# Designing a minibinder against a SnoaL-like domain

The binder covered a surface made mostly of β-strands on a SnoaL-like domain-containing protein from the Bacteroidota/Chlorobiota group. Aromatic and aliphatic side chains lined these strands, with helices and a polar loop nearby.

Target sequence: MSLSSTAEAIKHYKVTFNWKTGFESWSKVPTTMNYHMLAPNLGLEATGADEIRDIIFGFCTENELEQELVDIIEHGQYVTCMLNLKTKSGDSIQCVEVFLLDEEGRVDKIWAL

Starting binder, 71 residues: MSKEKAKELVESYKGAIKYGKLGDPEKYEEYLEKFLKFSEEIPKLPKEVFEESDGIKSLNIEKLEEYVEKQ

Co-folded model of the target and the binder:
Amino acid sequence: MSLSSTAEAIKHYKVTFNWKTGFESWSKVPTTMNYHMLAPNLGLEATGADEIRDIIFGFCTENELEQELVDIIEHGQYVTCMLNLKTKSGDSIQCVEVFLLDEEGRVDKIWAL
Amino acid sequence: MSKEKAKELVESYKGAIKYGKLGDPEKYEEYLEKFLKFSEEIPKLPKEVFEESDGIKSLNIEKLEEYVEKQ
Repeated sequence: MSLSSTAEAIKHYKVTFNWKTGFESWSKVPTTMNYHMLAPNLGLEATGADEIRDIIFGFCTENELEQELVDIIEHGQYVTCMLNLKTKSGDSIQCVEVFLLDEEGRVDKIWAL
Repeated sequence: MSKEKAKELVESYKGAIKYGKLGDPEKYEEYLEKFLKFSEEIPKLPKEVFEESDGIKSLNIEKLEEYVEKQ
């Protein structure tokens, strides 16, 4: 099964992630205006582009996070990314991110677990 | 967190991955939505099921399975 254009953009963002410019890369993925990110793995939560830039990507930049995409699965309204986070200390830890898309293919909710 | 909720997390996660890879969208969504429903309970799990580094505390599914199975 092929990925939707939004899932391809998510995949591209994950594969090319750079914590120095992460929000700029992410901002090319279509989102709803008030999309919500739950990131219990980071202890963070944010709604909308300004908060996600400041809180989520601020955390990524401060901690110099890197990512490795292991797999991506899309069916219906959901895109699931299995990835490893590489921390500043050099550890590699599991992460699952799930994206909920609206009917227009825009990201409306994100879980980072 | 109860062991029942932890078991639901394991089963729903594994079901979502299995049926996502098999190309069964109805079962993928069913298991994934169940996993996400119980995901609020993830921060309540014992520390042994997480990997921690540099302020990140991420669920490790294999460790969660071990916790549920009482190894």

Binder helices 1 and 2 lay across the strands carrying target Y78, M82, V98 and L113. Two binder strands and their connecting loop reached target N41 and the stretch from T87 to Q94.

All structures here were generated by computation, and the effects on binding were predicted from them rather than measured. Each mutant was built on the running best, initially the starting design, and its mutations were carried forward only if it took that place.

## 1. K57L and E62M

With K57L and E62M in place, the binder was predicted to underperform the starting design by far. In strand 2, position 57 lost its backbone hydrogen bond with target N41. In helix 3, methionine could not replace glutamate's hydrogen bond to target Q94. Either polar link may have mattered.

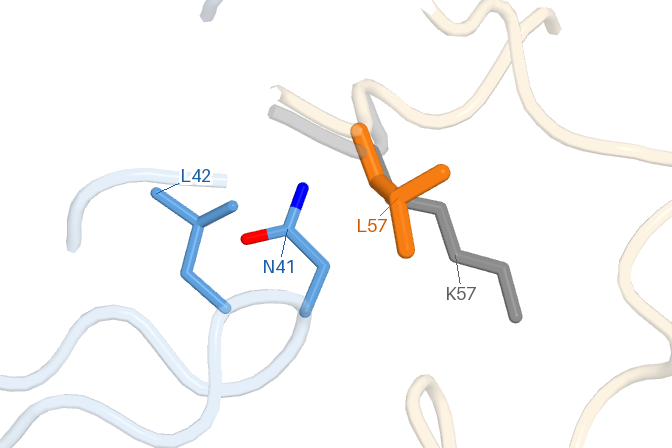
K57L beside target N41 and L42, with the old side chain gray, the new one orange and target residues blue. In every panel, a dashed line is a polar contact in that particular model; some don't hold up in repeat predictions, and the text doesn't count them.

## 2. P25E and E51D

Bottom line on P25E and E51D: improved predicted binding, and a new running best. In helix 2, E25 still lay against target H75 and also reached G76, hydrogen-bonding to its backbone. In strand 1, the shorter D51 preserved contacts with target I93 and Q94. Added hydrogen bonding may have helped, but neither mutation was tested alone.

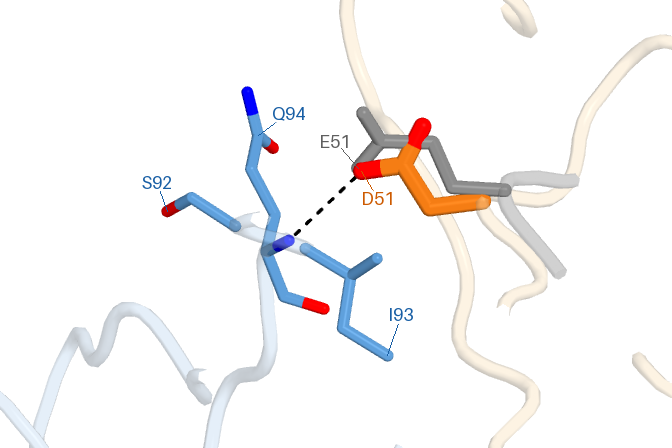
E51D beside target S92, I93 and Q94.

## 3. G20V and D51E

Here G20V and D51E sharply lowered predicted binding. In helix 1, position 20 traded a backbone hydrogen bond to target H75 for contact with I73. The helix also lost target D71, M82 and V96, suggesting that valine's bulk displaced it. The longer E51 lost its bond to the target Q94 backbone.

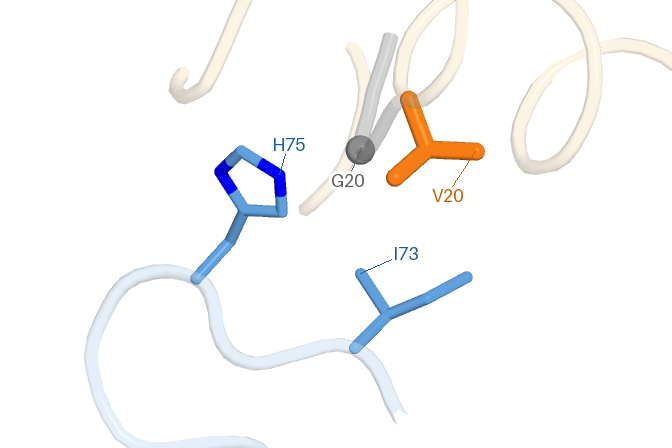
G20V near target I73 and H75.

## 4. I42F and L59I

As a variant of the running best, the I42F and L59I mutant was a weaker predicted binder. In helix 2, F42 retained target L113 and reached N41, while position 59 in strand 2 still only grazed the target. Binder D51 lost its bond to target Q94, but the local contacts offered no clear explanation.

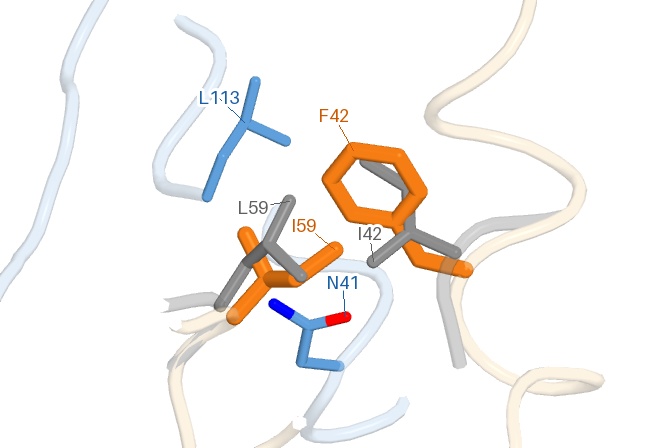
I42F and L59I with target N41 and L113.

## 5. I17V and E33Q

With I17V and E33Q in place, the binder was expected to trail the running best. Valine, one carbon smaller, no longer reached target M82 from helix 1. In helix 2, Q33 preserved the hydrogen bond and packing with target Y78, so lost hydrophobic contact seemed the likelier cause.

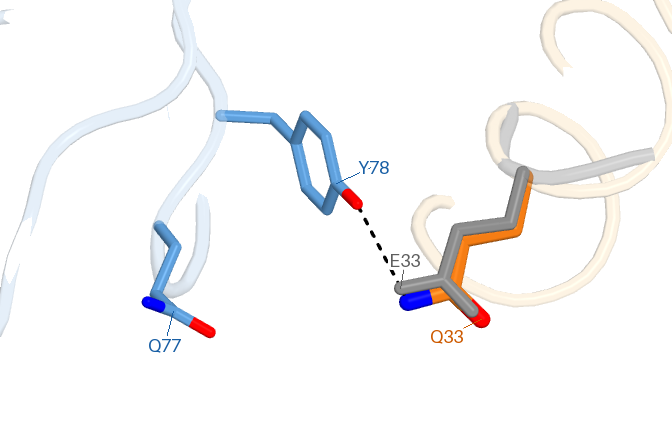
E33Q beside target Q77 and Y78.

## 6. E29I, F50H and E65L

The verdict on E29I, F50H and E65L: better predicted binding, so all three entered the running best. In helix 2, position 29 exchanged a hydrogen bond to the target Q77 backbone for nonpolar contact with Y78. In strand 1, histidine offered target N41 a hydrogen bond that phenylalanine's ring could not. Position 65, in helix 3, made no lasting contact before or after.

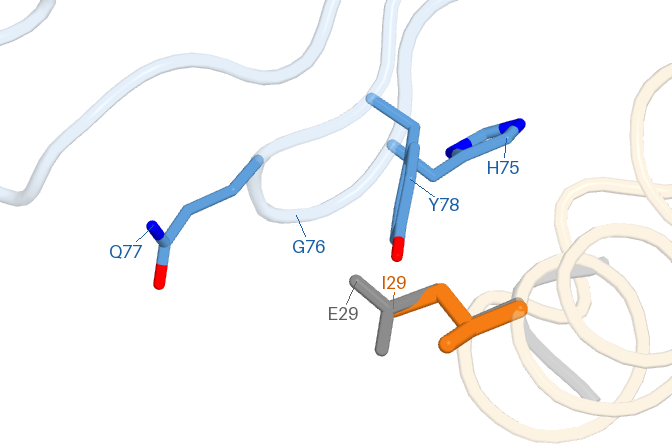
E29I with target H75, G76, Q77 and Y78.

## 7. K21S, Y28T and L32M

Here K21S, Y28T and L32M greatly reduced computed binding. Serine removed helix 1's salt bridge to target D71. In helix 2, Y28 had spanned target I73, H75 and Y78 and hydrogen-bonded to T80, whereas threonine reached only H75. M32 kept leucine's partners and added target H75, evidently without compensating.

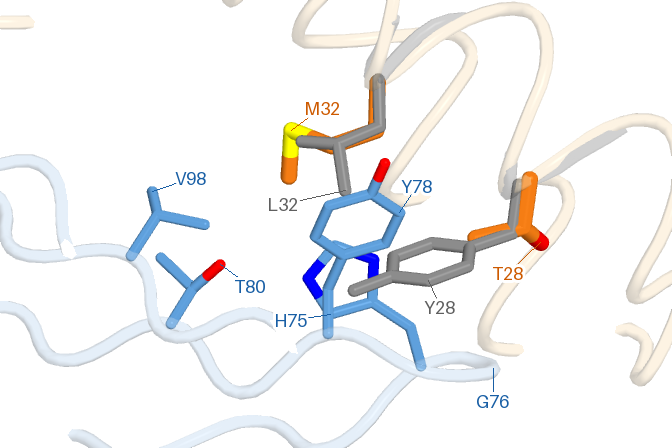
Y28T and L32M near target H75, Y78, T80 and V98, with the old binder laid onto the new pose.

## 8. Y13S, S53G and D54S

The mutant carrying Y13S, S53G and D54S was a far weaker predicted binder than the running best. In helix 1, S13 lost target V96. In strand 1, G53 lacked the hydroxyl for bonding to target T87 and D91. In the loop, S54 bonded to target T87 and S89 but lost aspartate's backbone partners.

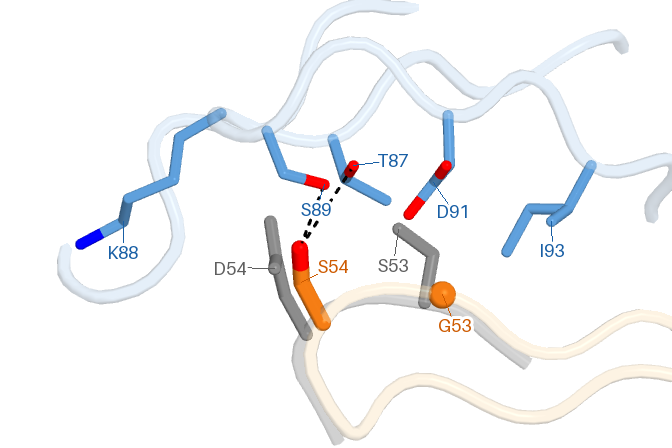
D54S and S53G with target T87, K88, S89, D91 and I93.

## 9. K21D and Y28E

With K21D and Y28E, the binder was predicted to fall behind the running best. D21 lost the salt bridge, now sharing the negative charge of target D71. E28 hydrogen-bonded to target H75 but gave up I73, Y78 and T80, again suggesting that tyrosine's broad ring and hydroxyl suited this site.

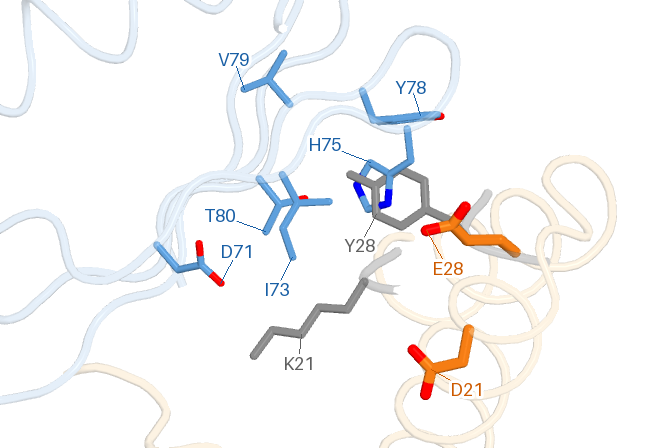
Y28E and K21D near target D71, I73, H75, Y78 and T80.

## 10. P43A and K57E

Bottom line on P43A and K57E: much poorer predicted binding. P43 in helix 2 had rested against target P40, and K57 against target N41. Both replacements merely brushed this helical patch, so looser packing there plausibly contributed.

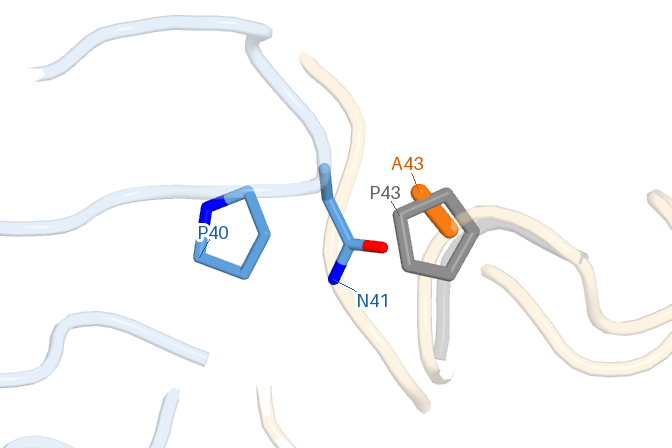
P43A beside target P40 and N41.

## 11. I17A and I42L

Here I17A and I42L lowered modelled binding. Alanine reached neither target I73 nor M82, and its helix 1 neighbours lost target V96, H75 and D71. L42 retained target L113. As with valine earlier, a smaller residue 17 seemed to leave a hydrophobic patch uncovered.

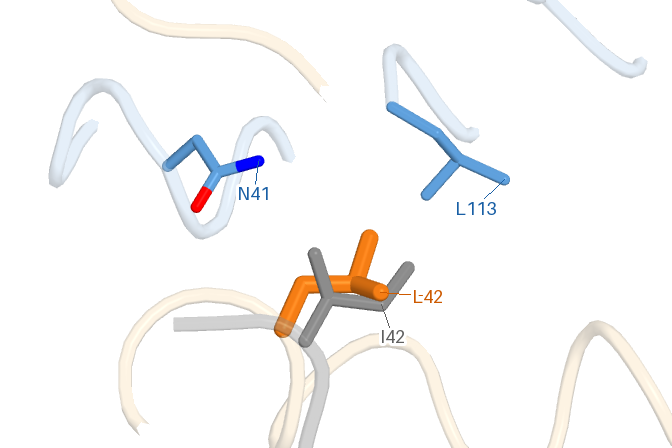
I42L near target N41 and L113.

## 12. F35I and L59D

Relative to the running best, the F35I and L59D mutant was a far weaker predicted binder. It could not be placed reliably on the target, so its contacts were unknown. F35 in helix 2 had leaned on target L113, while L59 had only skimmed the surface. Losing the ring or introducing a charge might have disturbed the fold or interface.

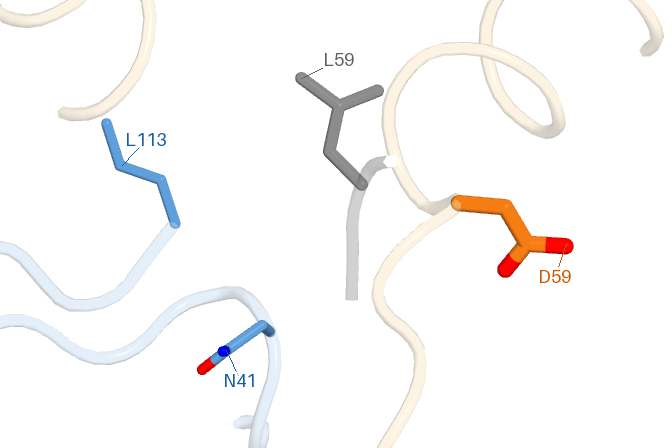
L59D with target N41 and L113.

## 13. L36A and S39I

With L36A and S39I in helix 2, the binder was expected to fall far short of the running best. Alanine abandoned the hydrophobic cluster of target Y78, V98 and W111. I39 kept target L113 and added P40 and W111, but this either failed to compensate or brought its own cost.

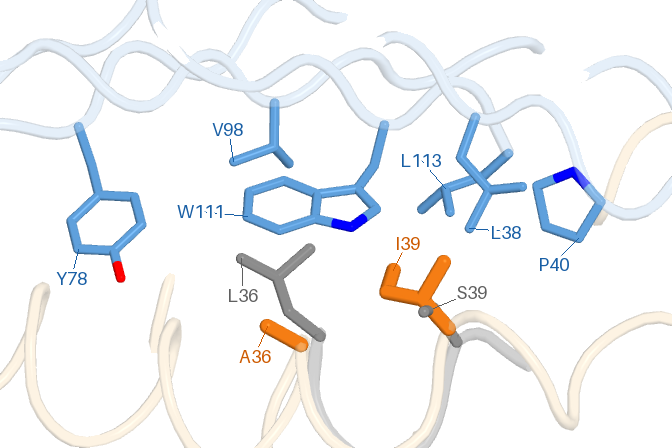
S39I and L36A among target P40, Y78, V98, W111 and L113.

## 14. L32N and D54Q

The verdict on L32N and D54Q: poorer computed binding. Polar N32 scarcely met target Y78 and V98, which leucine had covered. Q54 stayed against target T87 and S89 but lost aspartate's hydrogen bonds, suggesting that this loop needed well-placed polar atoms.

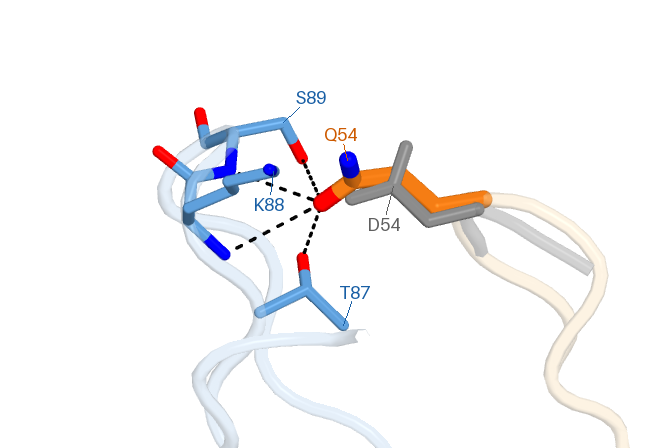
D54Q beside target T87, K88 and S89.

## 15. E33A, S39L and D54E

Here E33A, S39L and D54E cut predicted binding steeply. A33 lost target Y78. L39 spread onto target L38, P40 and W111, while binder I42 lost target L113. E54 kept the charge but not the loop hydrogen bonds, so aspartate's length probably mattered.

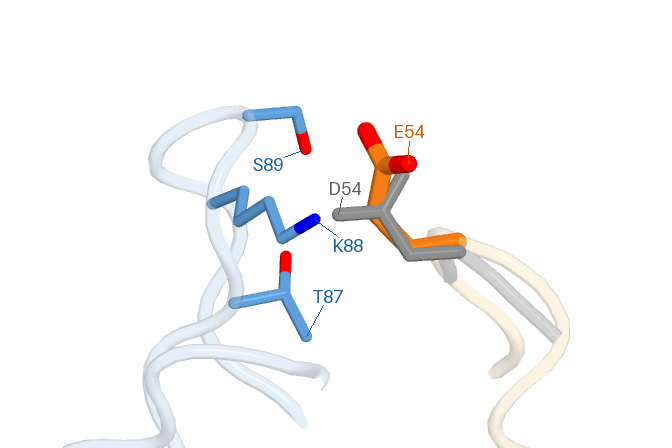
D54E beside target T87, K88 and S89.

## 16. E25P and P43L

As a variant of the running best, the E25P and P43L mutant was a much weaker predicted binder. Restoring P25 kept target H75 but lost G76, while L43 still met target P40. Nearby, binder S39 and E40 lost target L113 and L38, respectively, hinting that helix 2 had shifted.

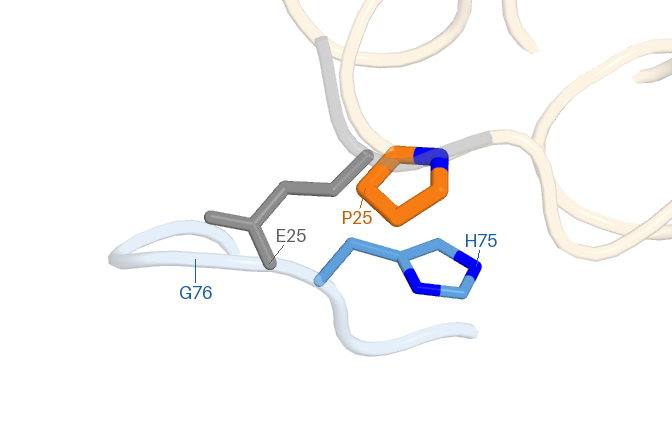
E25P near target H75 and G76.

## 17. G23L and S39M

With G23L and S39M in place, the binder was predicted to lag far behind the running best. L23, in the loop between helices 1 and 2, settled against target H75, and M39 added target P40, W111 and A112. However, binder I17 lost target I73 and binder Y28 lost target Y78. The added bulk may have disrupted existing packing.

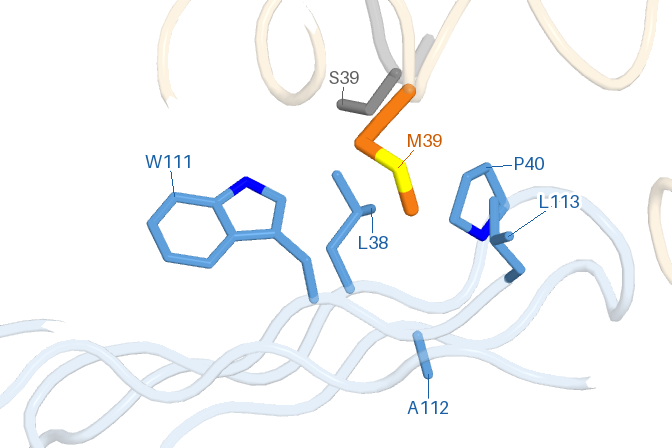
S39M among target L38, P40, W111, A112 and L113.

## 18. G15N and K37S

Bottom line on G15N and K37S: improved predicted binding, and both joined the running best. Neither position, in helices 1 and 2 respectively, made a lasting target contact before or after, and binder S39 lost target L113. The contacts did not explain the gain.

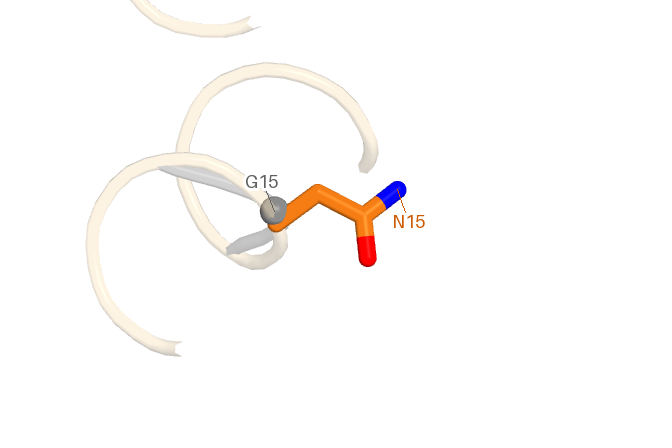
G15N, with no target residue close enough to be drawn.

## 19. E25W, H50R and S53R

Here E25W, H50R and S53R greatly lowered modelled binding. W25 added target M1 and I73, but R50 lost the hydrogen bond to target N41. R53 formed a salt bridge with target D91 while losing T87. The long arginines seemed poorly suited to these close polar partners.

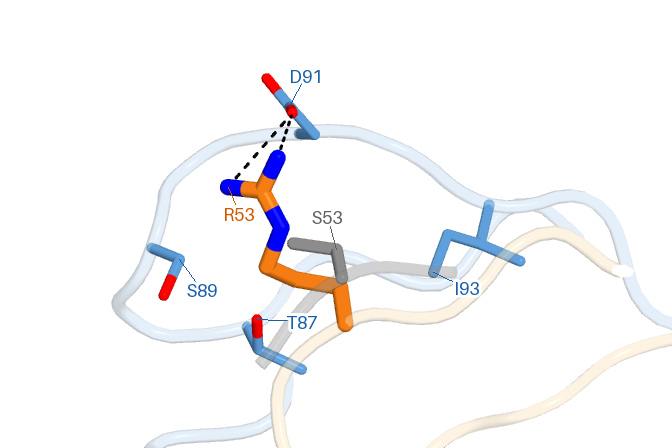
S53R with target T87, S89, D91 and I93.

## What this target wanted from a binder

The overall best was mutant 18, carrying G15N, P25E, E29I, K37S, F50H, E51D and E65L. It was predicted to bind far better than the start, with a confidently modelled interface.

Final sequence: MSKEKAKELVESYKNAIKYGKLGDEEKYIEYLEKFLSFSEEIPKLPKEVHDESDGIKSLNIEKLLEYVEKQ

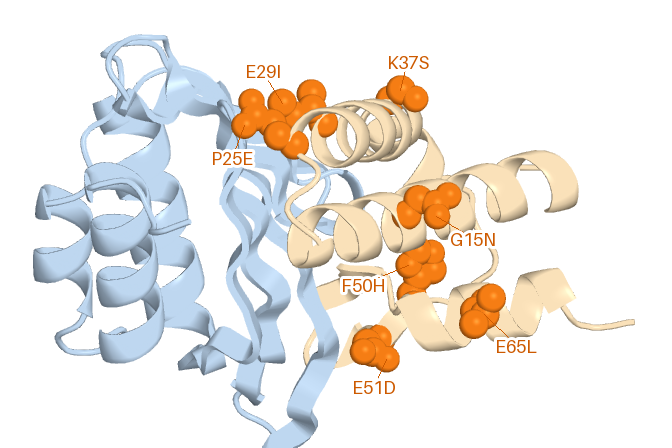
The final complex, with the target pale blue, the binder pale orange and side chains that differ from the start as orange spheres.

Because mutations always came in groups, preferences at single positions remained inferences. The predictions favored substantial hydrophobic side chains over the target strands: binder Y13 on target V96, binder I17 on target I73 and M82, and binder I29, L32 and L36 around target Y78. Binder Y28 combined aromatic packing with hydrogen bonding, while F35 and I42 covered target L113 and binder P43 met target P40.

Around this core, they favored well-matched polar groups: binder K21 opposite target D71, binder E25 near target H75, binder H50 and K57 at target N41, and short D51, S53 and D54 along target T87 to Q94.

They disfavored shrinking the hydrophobic anchors, reversing the charge at binder position 21, adding bulk at 20 or 39, and lengthening 53 or 54. Larger side chains often touched more of the target, yet the predictions generally favored preserving the existing fit.